# Side-chain changes in a nanobody against a bacterial heavy-metal-associated domain

The surface covered by the nanobody lay mainly on the β-strands of its target, a bacterial heavy-metal-associated domain-containing protein, and extended into the adjoining loops. It offered a leucine and a phenylalanine among polar side chains and exposed backbone.

Target sequence: MMIQEKFLVGGMTCSACSAHVQKAVEEQAGVQSVSVNLLTNSMKVEFDQNAVSEKEIIAAVEQEGYSSFRQS

Starting nanobody (VHH) sequence: EVQLVESGGGLVQPGGSLRLSCTASGMIDSDSVMGWYRQAPGNQRELAATIQSGVPPDYADSVKGRFTISRDKNTVYLQMNSLKPEDTAVYYCHLFLIRPRGPTNNYWGQGTQVTVSS

This is the structural model for those sequences.
């Protein structure tokens, strides 16, 4: 049950910030791919909804000191 | 803190039009993201349209070509044309702050009912 959702990400100011967010989300079990876009302040995440929830994805971002919200 | 005030909902016949507006009280940056989400009875809240400075607006497939989002500073608008019964929902204004200014980055309006019925 792989799905793709778009999340807003707040607090990213540079490429190092986006790399930290991407790595933190990629390390969540069940995440297949992450594409962080610093210009649109967002990320697209492909994940197995049986293995990880959007809430856990948001929590991973927040643990790095950023904010997130599932947009779609 | 920031408060969002929506207006413009109502009852309209299929094929009609409505214009929603939402004004954020307080200081918000121009790079904040504003949008409209909608929730029909028994469904989850879903994105209808979103707008961010320097980025083309984005729309749900179900509303493309019929809805137009626009923004003037602290006020976001949703022009809804060619309305269908399936557009019936409570419409919520949403604000996401890229730079946090308080305990939360997410702000929601109270919702305004849109009903499309003959």
């Amino acid at each position: 049950m792989m799905i793709q959702e778009k999340f807003l990400v707040g607090g990213m100011t540079c490429s190092a910030c986006s790399a930290h967010v991407q790595k933190a989300v990629e390390e969540q079990a069940g995440v297949q791919s992450v594409s962080v876009n610093l210009l649109t302040n967002s990320m697209k995440v492909e994940f197995d909804q049986n293995a990880v929830s959007e809430k856990e994805i948001i929590a991973a971002v927040e643990q790095e000191g950023y904010s997130s919200f599932r947009q779609s | 803190e920031v408060q969002l005030v929506e207006s413009g909902g109502g009852l309209v016949q299929p094929g009609g039009s409505l214009r929603l507006s939402c004004t954020a009280s307080g200081m918000i940056d121009s790079d904040s993201v504003m949008g409209w989400y909608r929730q029909a009875p028994g469904n989850q809240r879903e994105l209808a349209a979103t707008i961010q400075s320097g980025v083309p607006p984005d729309y749900a497939d179900s509303v493309k070509g019929r809805f137009t989002i626009s923004r003037d500073k602290n006020t976001v608008y949703l022009q809804m044309n060619s309305l269908k019964p399936e557009d019936t929902a409570v419409y919520y204004c949403h604000l996401f702050l890229i730079r946090p200014r308080g305990p939360t980055n997410n702000y929601w309006g109270q919702g305004t009912q849109v009903t499309v019925s003959s």

Residues are numbered sequentially along each chain, without an antibody numbering scheme. All structures here were modeled, so every effect on binding should be read as a prediction and never as a measurement. Each design changed the current lead, initially the starting nanobody, and was compared with it.

## 1. T50E

In simulations of the complex, the T50E design bound far less favorably than the current lead. The binder's T50, in CDR2, had rested against the target's Q71 and formed a hydrogen bond with it. With glutamate, the binder could not be placed reliably, suggesting that a longer, charged side chain fitted this spot poorly.

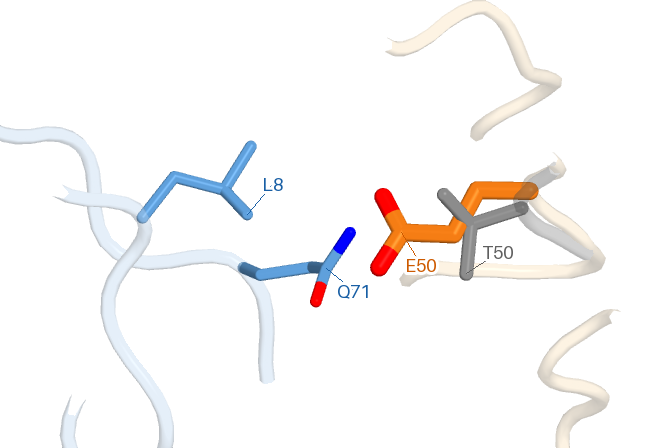
T50E laid onto the earlier pose near L8 and Q71, with the old side chain gray, the new one orange and target residues blue. In every panel, a dashed line is a polar contact in that particular model; some don't hold up in repeat predictions, and the text doesn't count them.

## 2. D58F

For D58F, the predicted strength of binding shrank sharply. The binder's D58, also in CDR2, had only grazed the target's K6, yet phenylalanine left the model without a dependable binding mode. Replacing a small acid with a bulky ring probably suited the lysine's surroundings badly.

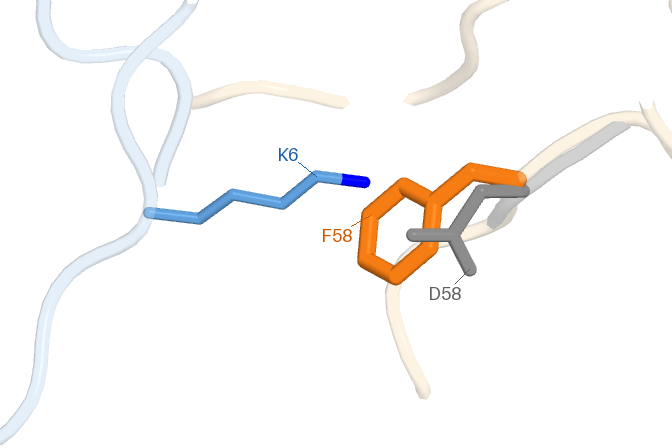
D58F laid onto the earlier pose beside target K6.

## 3. H94L+I98H

H94L+I98H gave a binder predicted to be much looser than the current lead. In CDR3, H94 had lain against the target's F69, while I98 had touched the target's N41 and made a backbone-to-backbone hydrogen bond with G11. No reliable complex emerged, and the loss could not be assigned to either change alone.

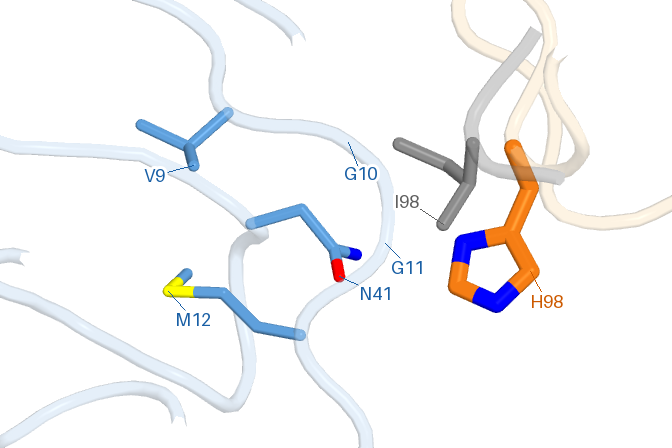
I98H laid onto the earlier pose near target V9, G10, G11, M12 and N41.

## 4. F96S

The F96S design was dropped, with far worse computed binding. The binder's F96, in CDR3, had spread across the target's L8, V9, G10, S68 and F69. Serine is too small and polar to cover such a patch, which plausibly explained why the binder's position became uncertain.

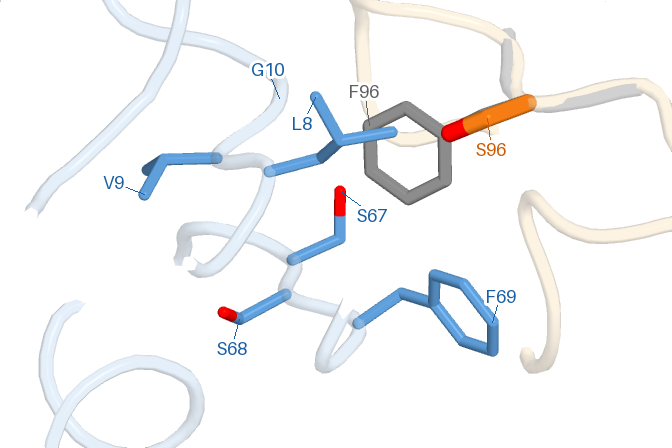
F96S laid onto the earlier pose among target L8, V9, G10, S67, S68 and F69.

## 5. H94F

Modeling suggested that, upon H94F, the binder gained affinity. Histidine had packed against the target's F69, whereas phenylalanine reached both F69 and L8. A fully nonpolar ring appeared to match these hydrophobic neighbors better.

Elsewhere, the binder's D58 gained a salt bridge with the target's K6. The binder lost the packing of T50 against Q71 and of N106 against F69, along with the hydrogen bond from N105 to S67. H94F was carried forward as the current lead.

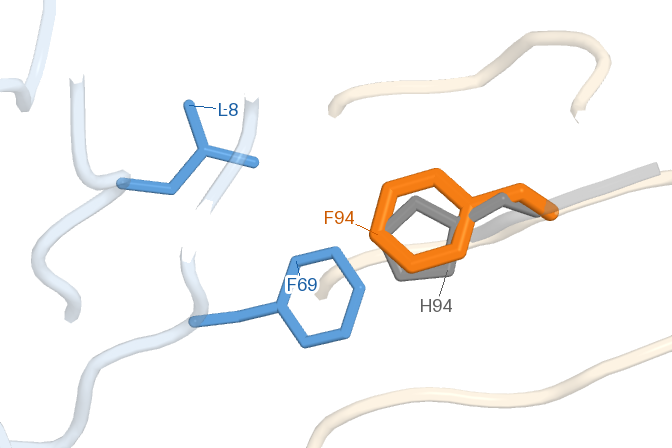
H94F beside target L8 and F69.

## 6. I98L+N106Q

Under I98L+N106Q, interaction with the target was predicted to be favored. The binder's L98 kept the backbone hydrogen bond to the target's G11 and the contact with N41. Further along CDR3, N106 had merely brushed the target's F69, but the longer glutamine lay against that ring and formed a hydrogen bond with the backbone of S68.

The binder's Q52, in CDR2, also gained hydrogen bonds to the target's N41 and the backbone of T40. This comparison could not divide the credit between the changes, and both joined the current lead.

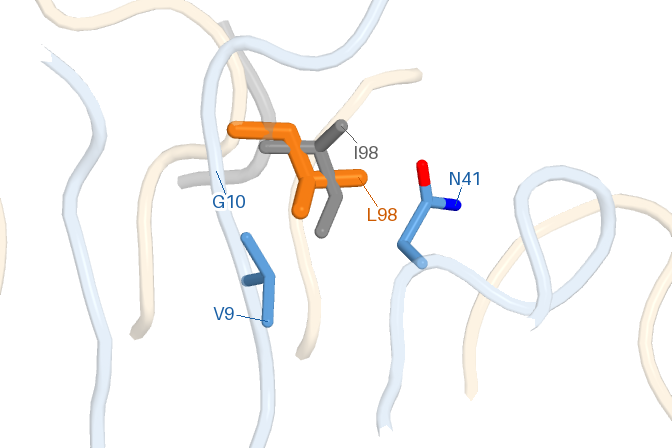
I98L near target V9, G10 and N41.

## 7. F96Y

The simulated F96Y design bound much less favorably than the current lead. The binder's F96 had covered the target's L8, V9, G10, S67, S68 and F69, and tyrosine yielded no trustworthy arrangement. Its added hydroxyl may have lacked room or a hydrogen-bonding partner. Together with the serine result, this suggested a need for both bulk and nonpolar character.

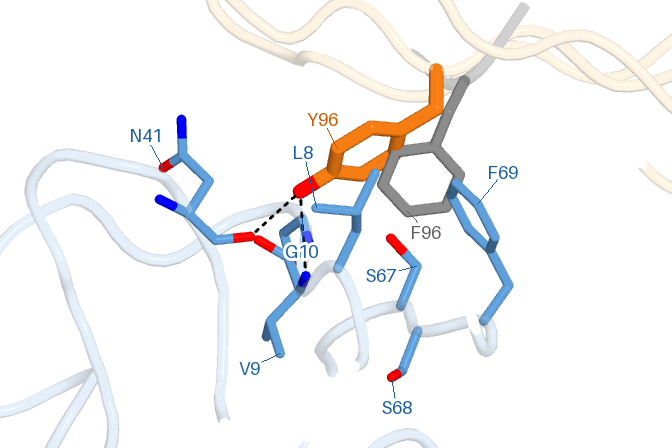
F96Y among target L8, V9, G10, N41, S67, S68 and F69.

## 8. D58N

With D58N, the computed strength of binding fell. Asparagine resembles aspartate in shape but has no charge, and the salt bridge to the target's K6 gave way to glancing contacts with Q71 and S72. The binder's Q52 also lost its hydrogen bonds to the target's T40 and N41. The negative charge thus seemed useful, and D58 stayed.

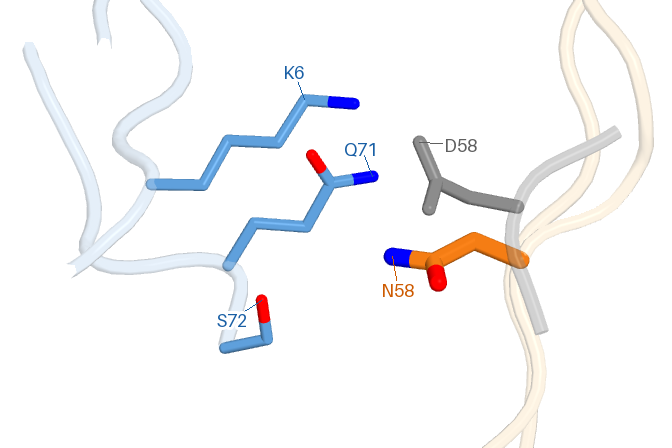
D58N near target K6, Q71 and S72.

## 9. F94L

Evaluation of F94L predicted a looser binder than the current lead. Leucine still met the target's F69 but no longer reached L8, and the binder's F96 lost contact with the target's V9. Hydrophobicity alone was apparently insufficient, so the broader phenylalanine was retained.

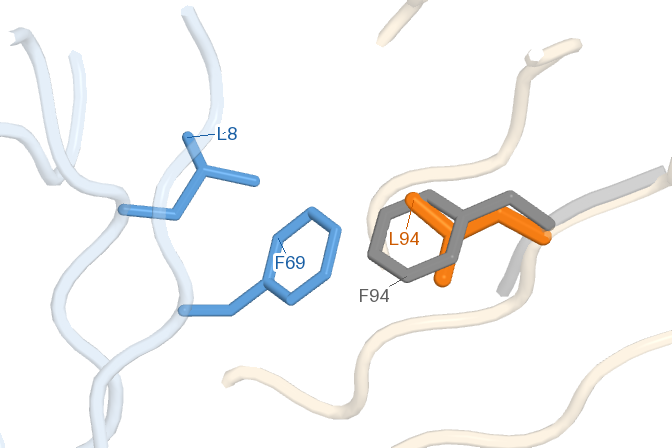
F94L beside target L8 and F69.

## 10. T50H

T50H was set aside because its predicted binding was far worse. Like threonine, the histidine formed a hydrogen bond with the target's Q71, and it packed against that residue as well. These contacts did not explain the loss, although both histidine and the earlier glutamate are larger than threonine.

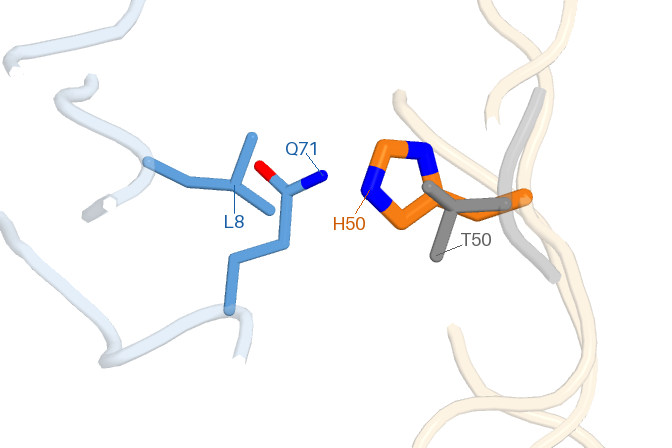
T50H near target L8 and Q71.

## 11. F94I

Modeling indicated that F94I cost the binder much of its affinity. Where the binder's phenylalanine had spanned the target's L8 and F69, isoleucine gave no well-defined complex. Isoleucine lacks the ring, as leucine does, but also branches next to the backbone, which may have made it the poorer substitute.

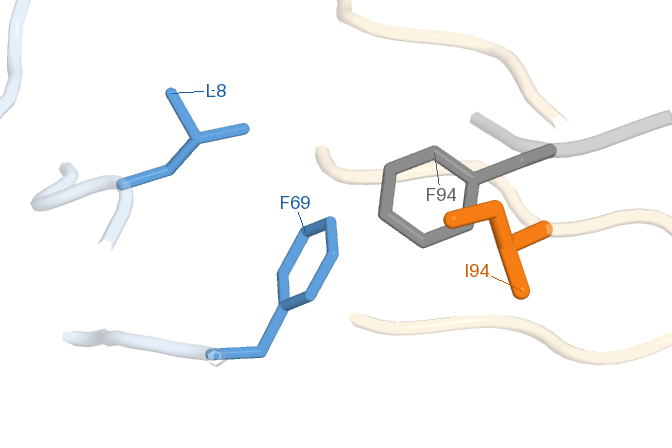
F94I beside target L8 and F69.

## 12. D58E

Under D58E, the modeled interaction was strongly disfavored. Glutamate preserved the charge that had paired with the target's K6, yet the binder could no longer be positioned with confidence. Read alongside D58N, this implied that the site depended on side-chain length as well as charge.

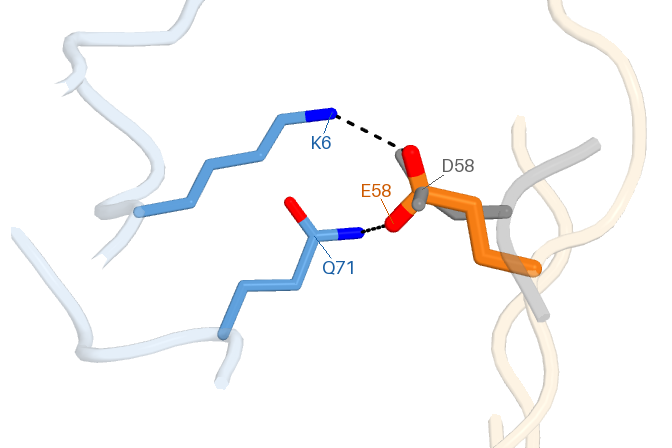
D58E near target K6 and Q71.

## 13. F96A

In simulations, F96A bound far less favorably than the current lead. Alanine removed the ring that had covered the target from L8 to G10 and from S67 to F69, and no reliable binding mode remained. Because alanine is nonpolar, lost bulk was the likeliest cause.

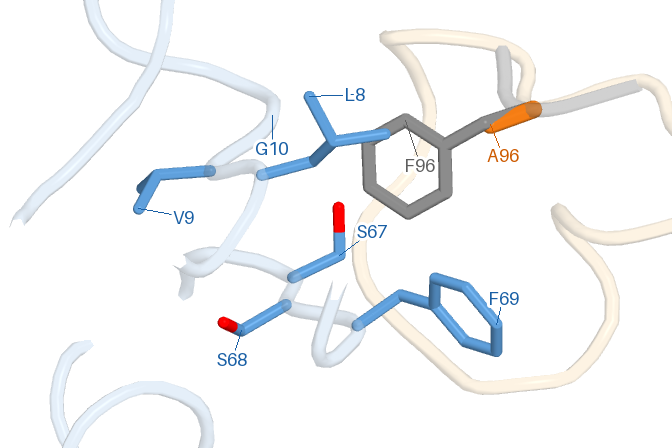
F96A laid onto the earlier pose among target L8, V9, G10, S67, S68 and F69.

## 14. Q106G

For Q106G, predicted binding weakened greatly. The binder's glutamine had touched the target's F69 and bonded to the backbone of S68, whereas glycine made no lasting contact. The side chain therefore seemed to contribute, though glycine may also have made CDR3 more flexible.

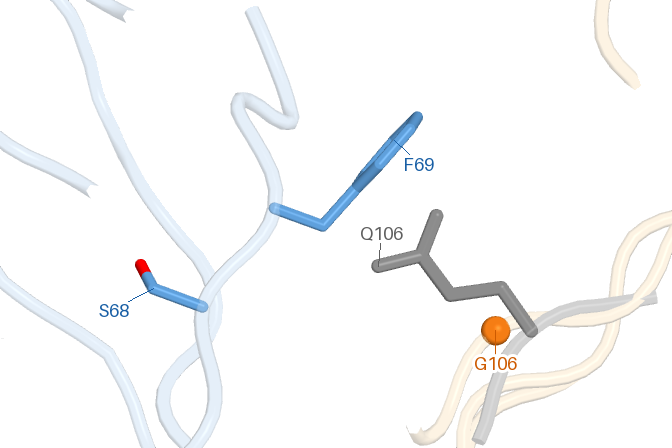
Q106G near target S68 and F69.

## 15. L98I

The reversal L98I gave a binder expected to be looser than the current lead. Both isomers made the backbone hydrogen bond to the target's G11 and touched N41. However, the binder's Q52 lost its bond to the target's T40 backbone, and D58 lost its salt bridge to K6.

This design isolated a benefit of leucine, which was kept. Its shape may have helped seat the binder so that contacts elsewhere could form.

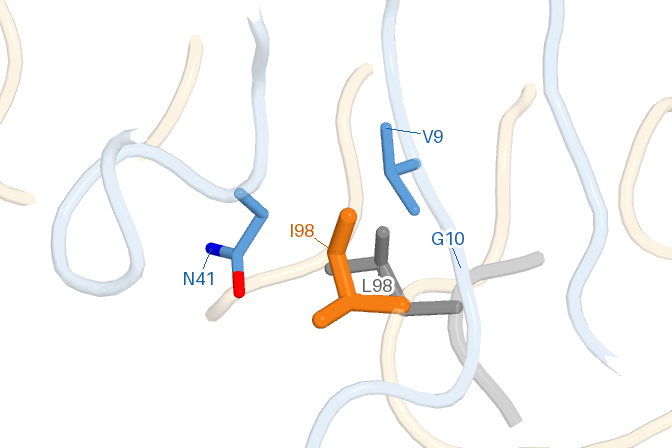
L98I near target V9, G10 and N41.

## 16. N105L

N105L was discarded, with much poorer computed binding. In the current lead, the binder's N105, in CDR3, once again formed a hydrogen bond with the target's S67. Leucine is similar in size but its side chain cannot make that bond, which may be why the model found no convincing placement.

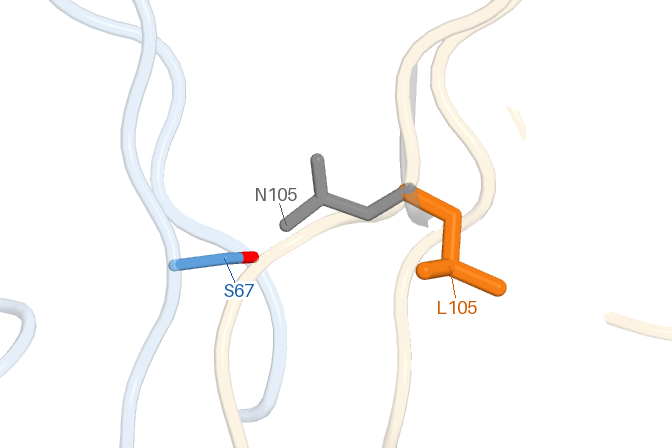
N105L laid onto the earlier pose beside target S67.

## 17. D58K

Modeling suggested a steep loss of affinity upon D58K. The change replaced the acidic partner of the target's K6 with another lysine, and the complex became poorly defined. Repulsion was a reasonable explanation, though extra length may also have mattered, as it seemed to with glutamate.

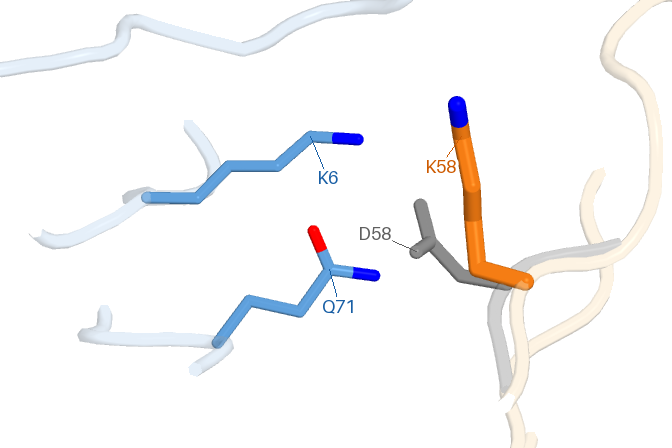
D58K laid onto the earlier pose near target K6 and Q71.

## 18. D31I

Under D31I, interaction with the target was predicted to be favored. The binder's D31, in CDR1, had made no persistent contact, and isoleucine only brushed the target's N41.

The larger differences lay in CDR3. The binder's L98 gained contact with the target's G10, P100 settled against G11, and R99 formed a backbone hydrogen bond with S67, while F96 lost contact with V9 and G10. The benefit was therefore probably indirect, arising from a shift in the neighboring loop. D31I entered the current lead.

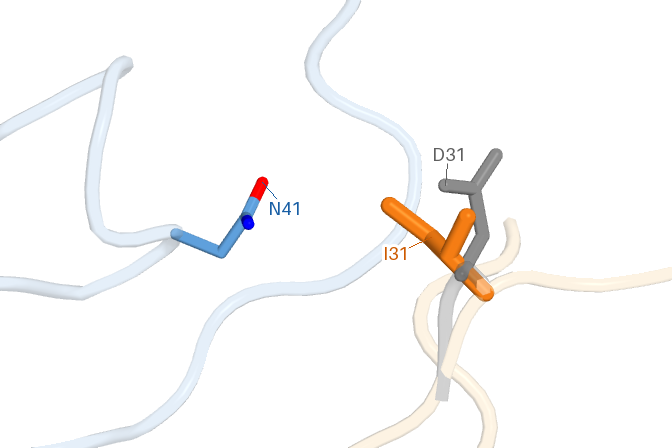
D31I near target N41.

## 19. F96M+P100V

The simulated F96M+P100V design bound far less favorably than the current lead. Methionine kept the target's L8 and S68 and added G10, but gave up S67 and F69. Valine only grazed the target's G10 and G11, whereas proline had rested against G11.

The binder's F94 also lost contact with the target's F69. In the binder's framework, Y37 moved its hydrogen bond from the target's Q71 backbone to that of R70, and L47 shifted from S72 to Q71. The binder's R101 gained contact with G11. Poorer coverage of F69 may have mattered, but neither change was tested alone.

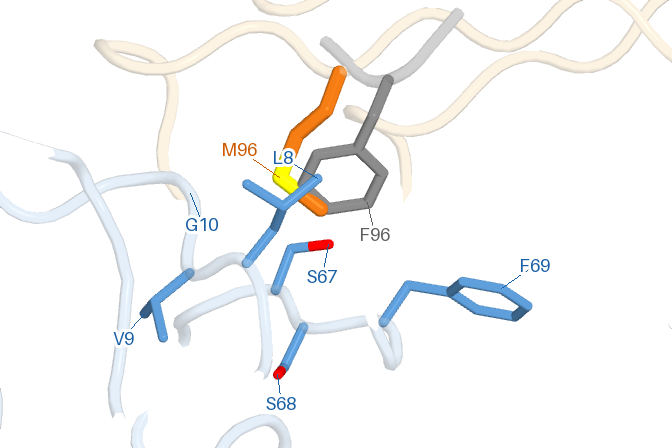
F96M among target L8, V9, G10, S67, S68 and F69.

## The final design

The best design overall was design 18, which carried D31I+H94F+I98L+N106Q. It was predicted to bind far better than the starting nanobody, with a confidently modeled interface.

Final sequence: EVQLVESGGGLVQPGGSLRLSCTASGMIDSISVMGWYRQAPGNQRELAATIQSGVPPDYADSVKGRFTISRDKNTVYLQMNSLKPEDTAVYYCFLFLLRPRGPTNQYWGQGTQVTVSS

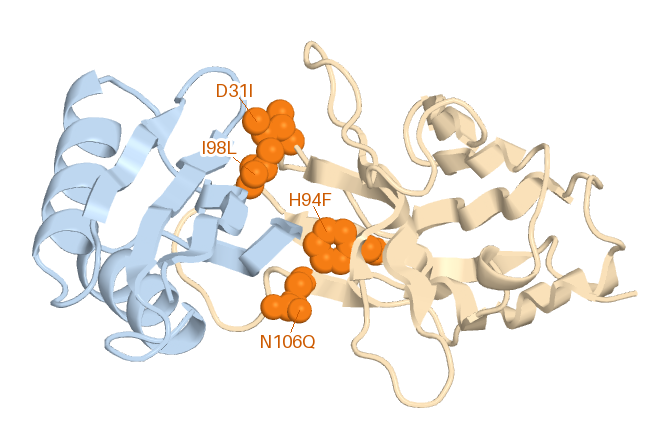
The whole final complex, with the target pale blue, the binder pale orange and side chains that differ from the start as orange spheres.

## What the predictions favored

The core of the interface was the target's L8 and F69. The predictions favored phenylalanine at binder positions 94 and 96 to cover them, with the binder's V33 beside L8 and its Y37, Q106 and W108 around F69. Aliphatic side chains at 94 fared worse, as did small or hydroxyl-bearing ones at 96.

Around this core, the models preferred a short acid at binder position 58 for the target's K6, threonine at 50 for Q71, and leucine at 98 near G10 and N41. Glutamine outperformed glycine at 106, and isoleucine outperformed aspartate at 31. Asparagine was preferred to leucine at 105, although its bond to the target's S67 was not among the final contacts. The binder's Q52 bonded to the target's T40 and N41, and its R101 met E62, G65 and Y66, but neither position was varied.

The predictions argued against larger side chains at 50 and 58, against removing or reversing the charge at 58, and against assuming that a chemically similar residue would serve equally well.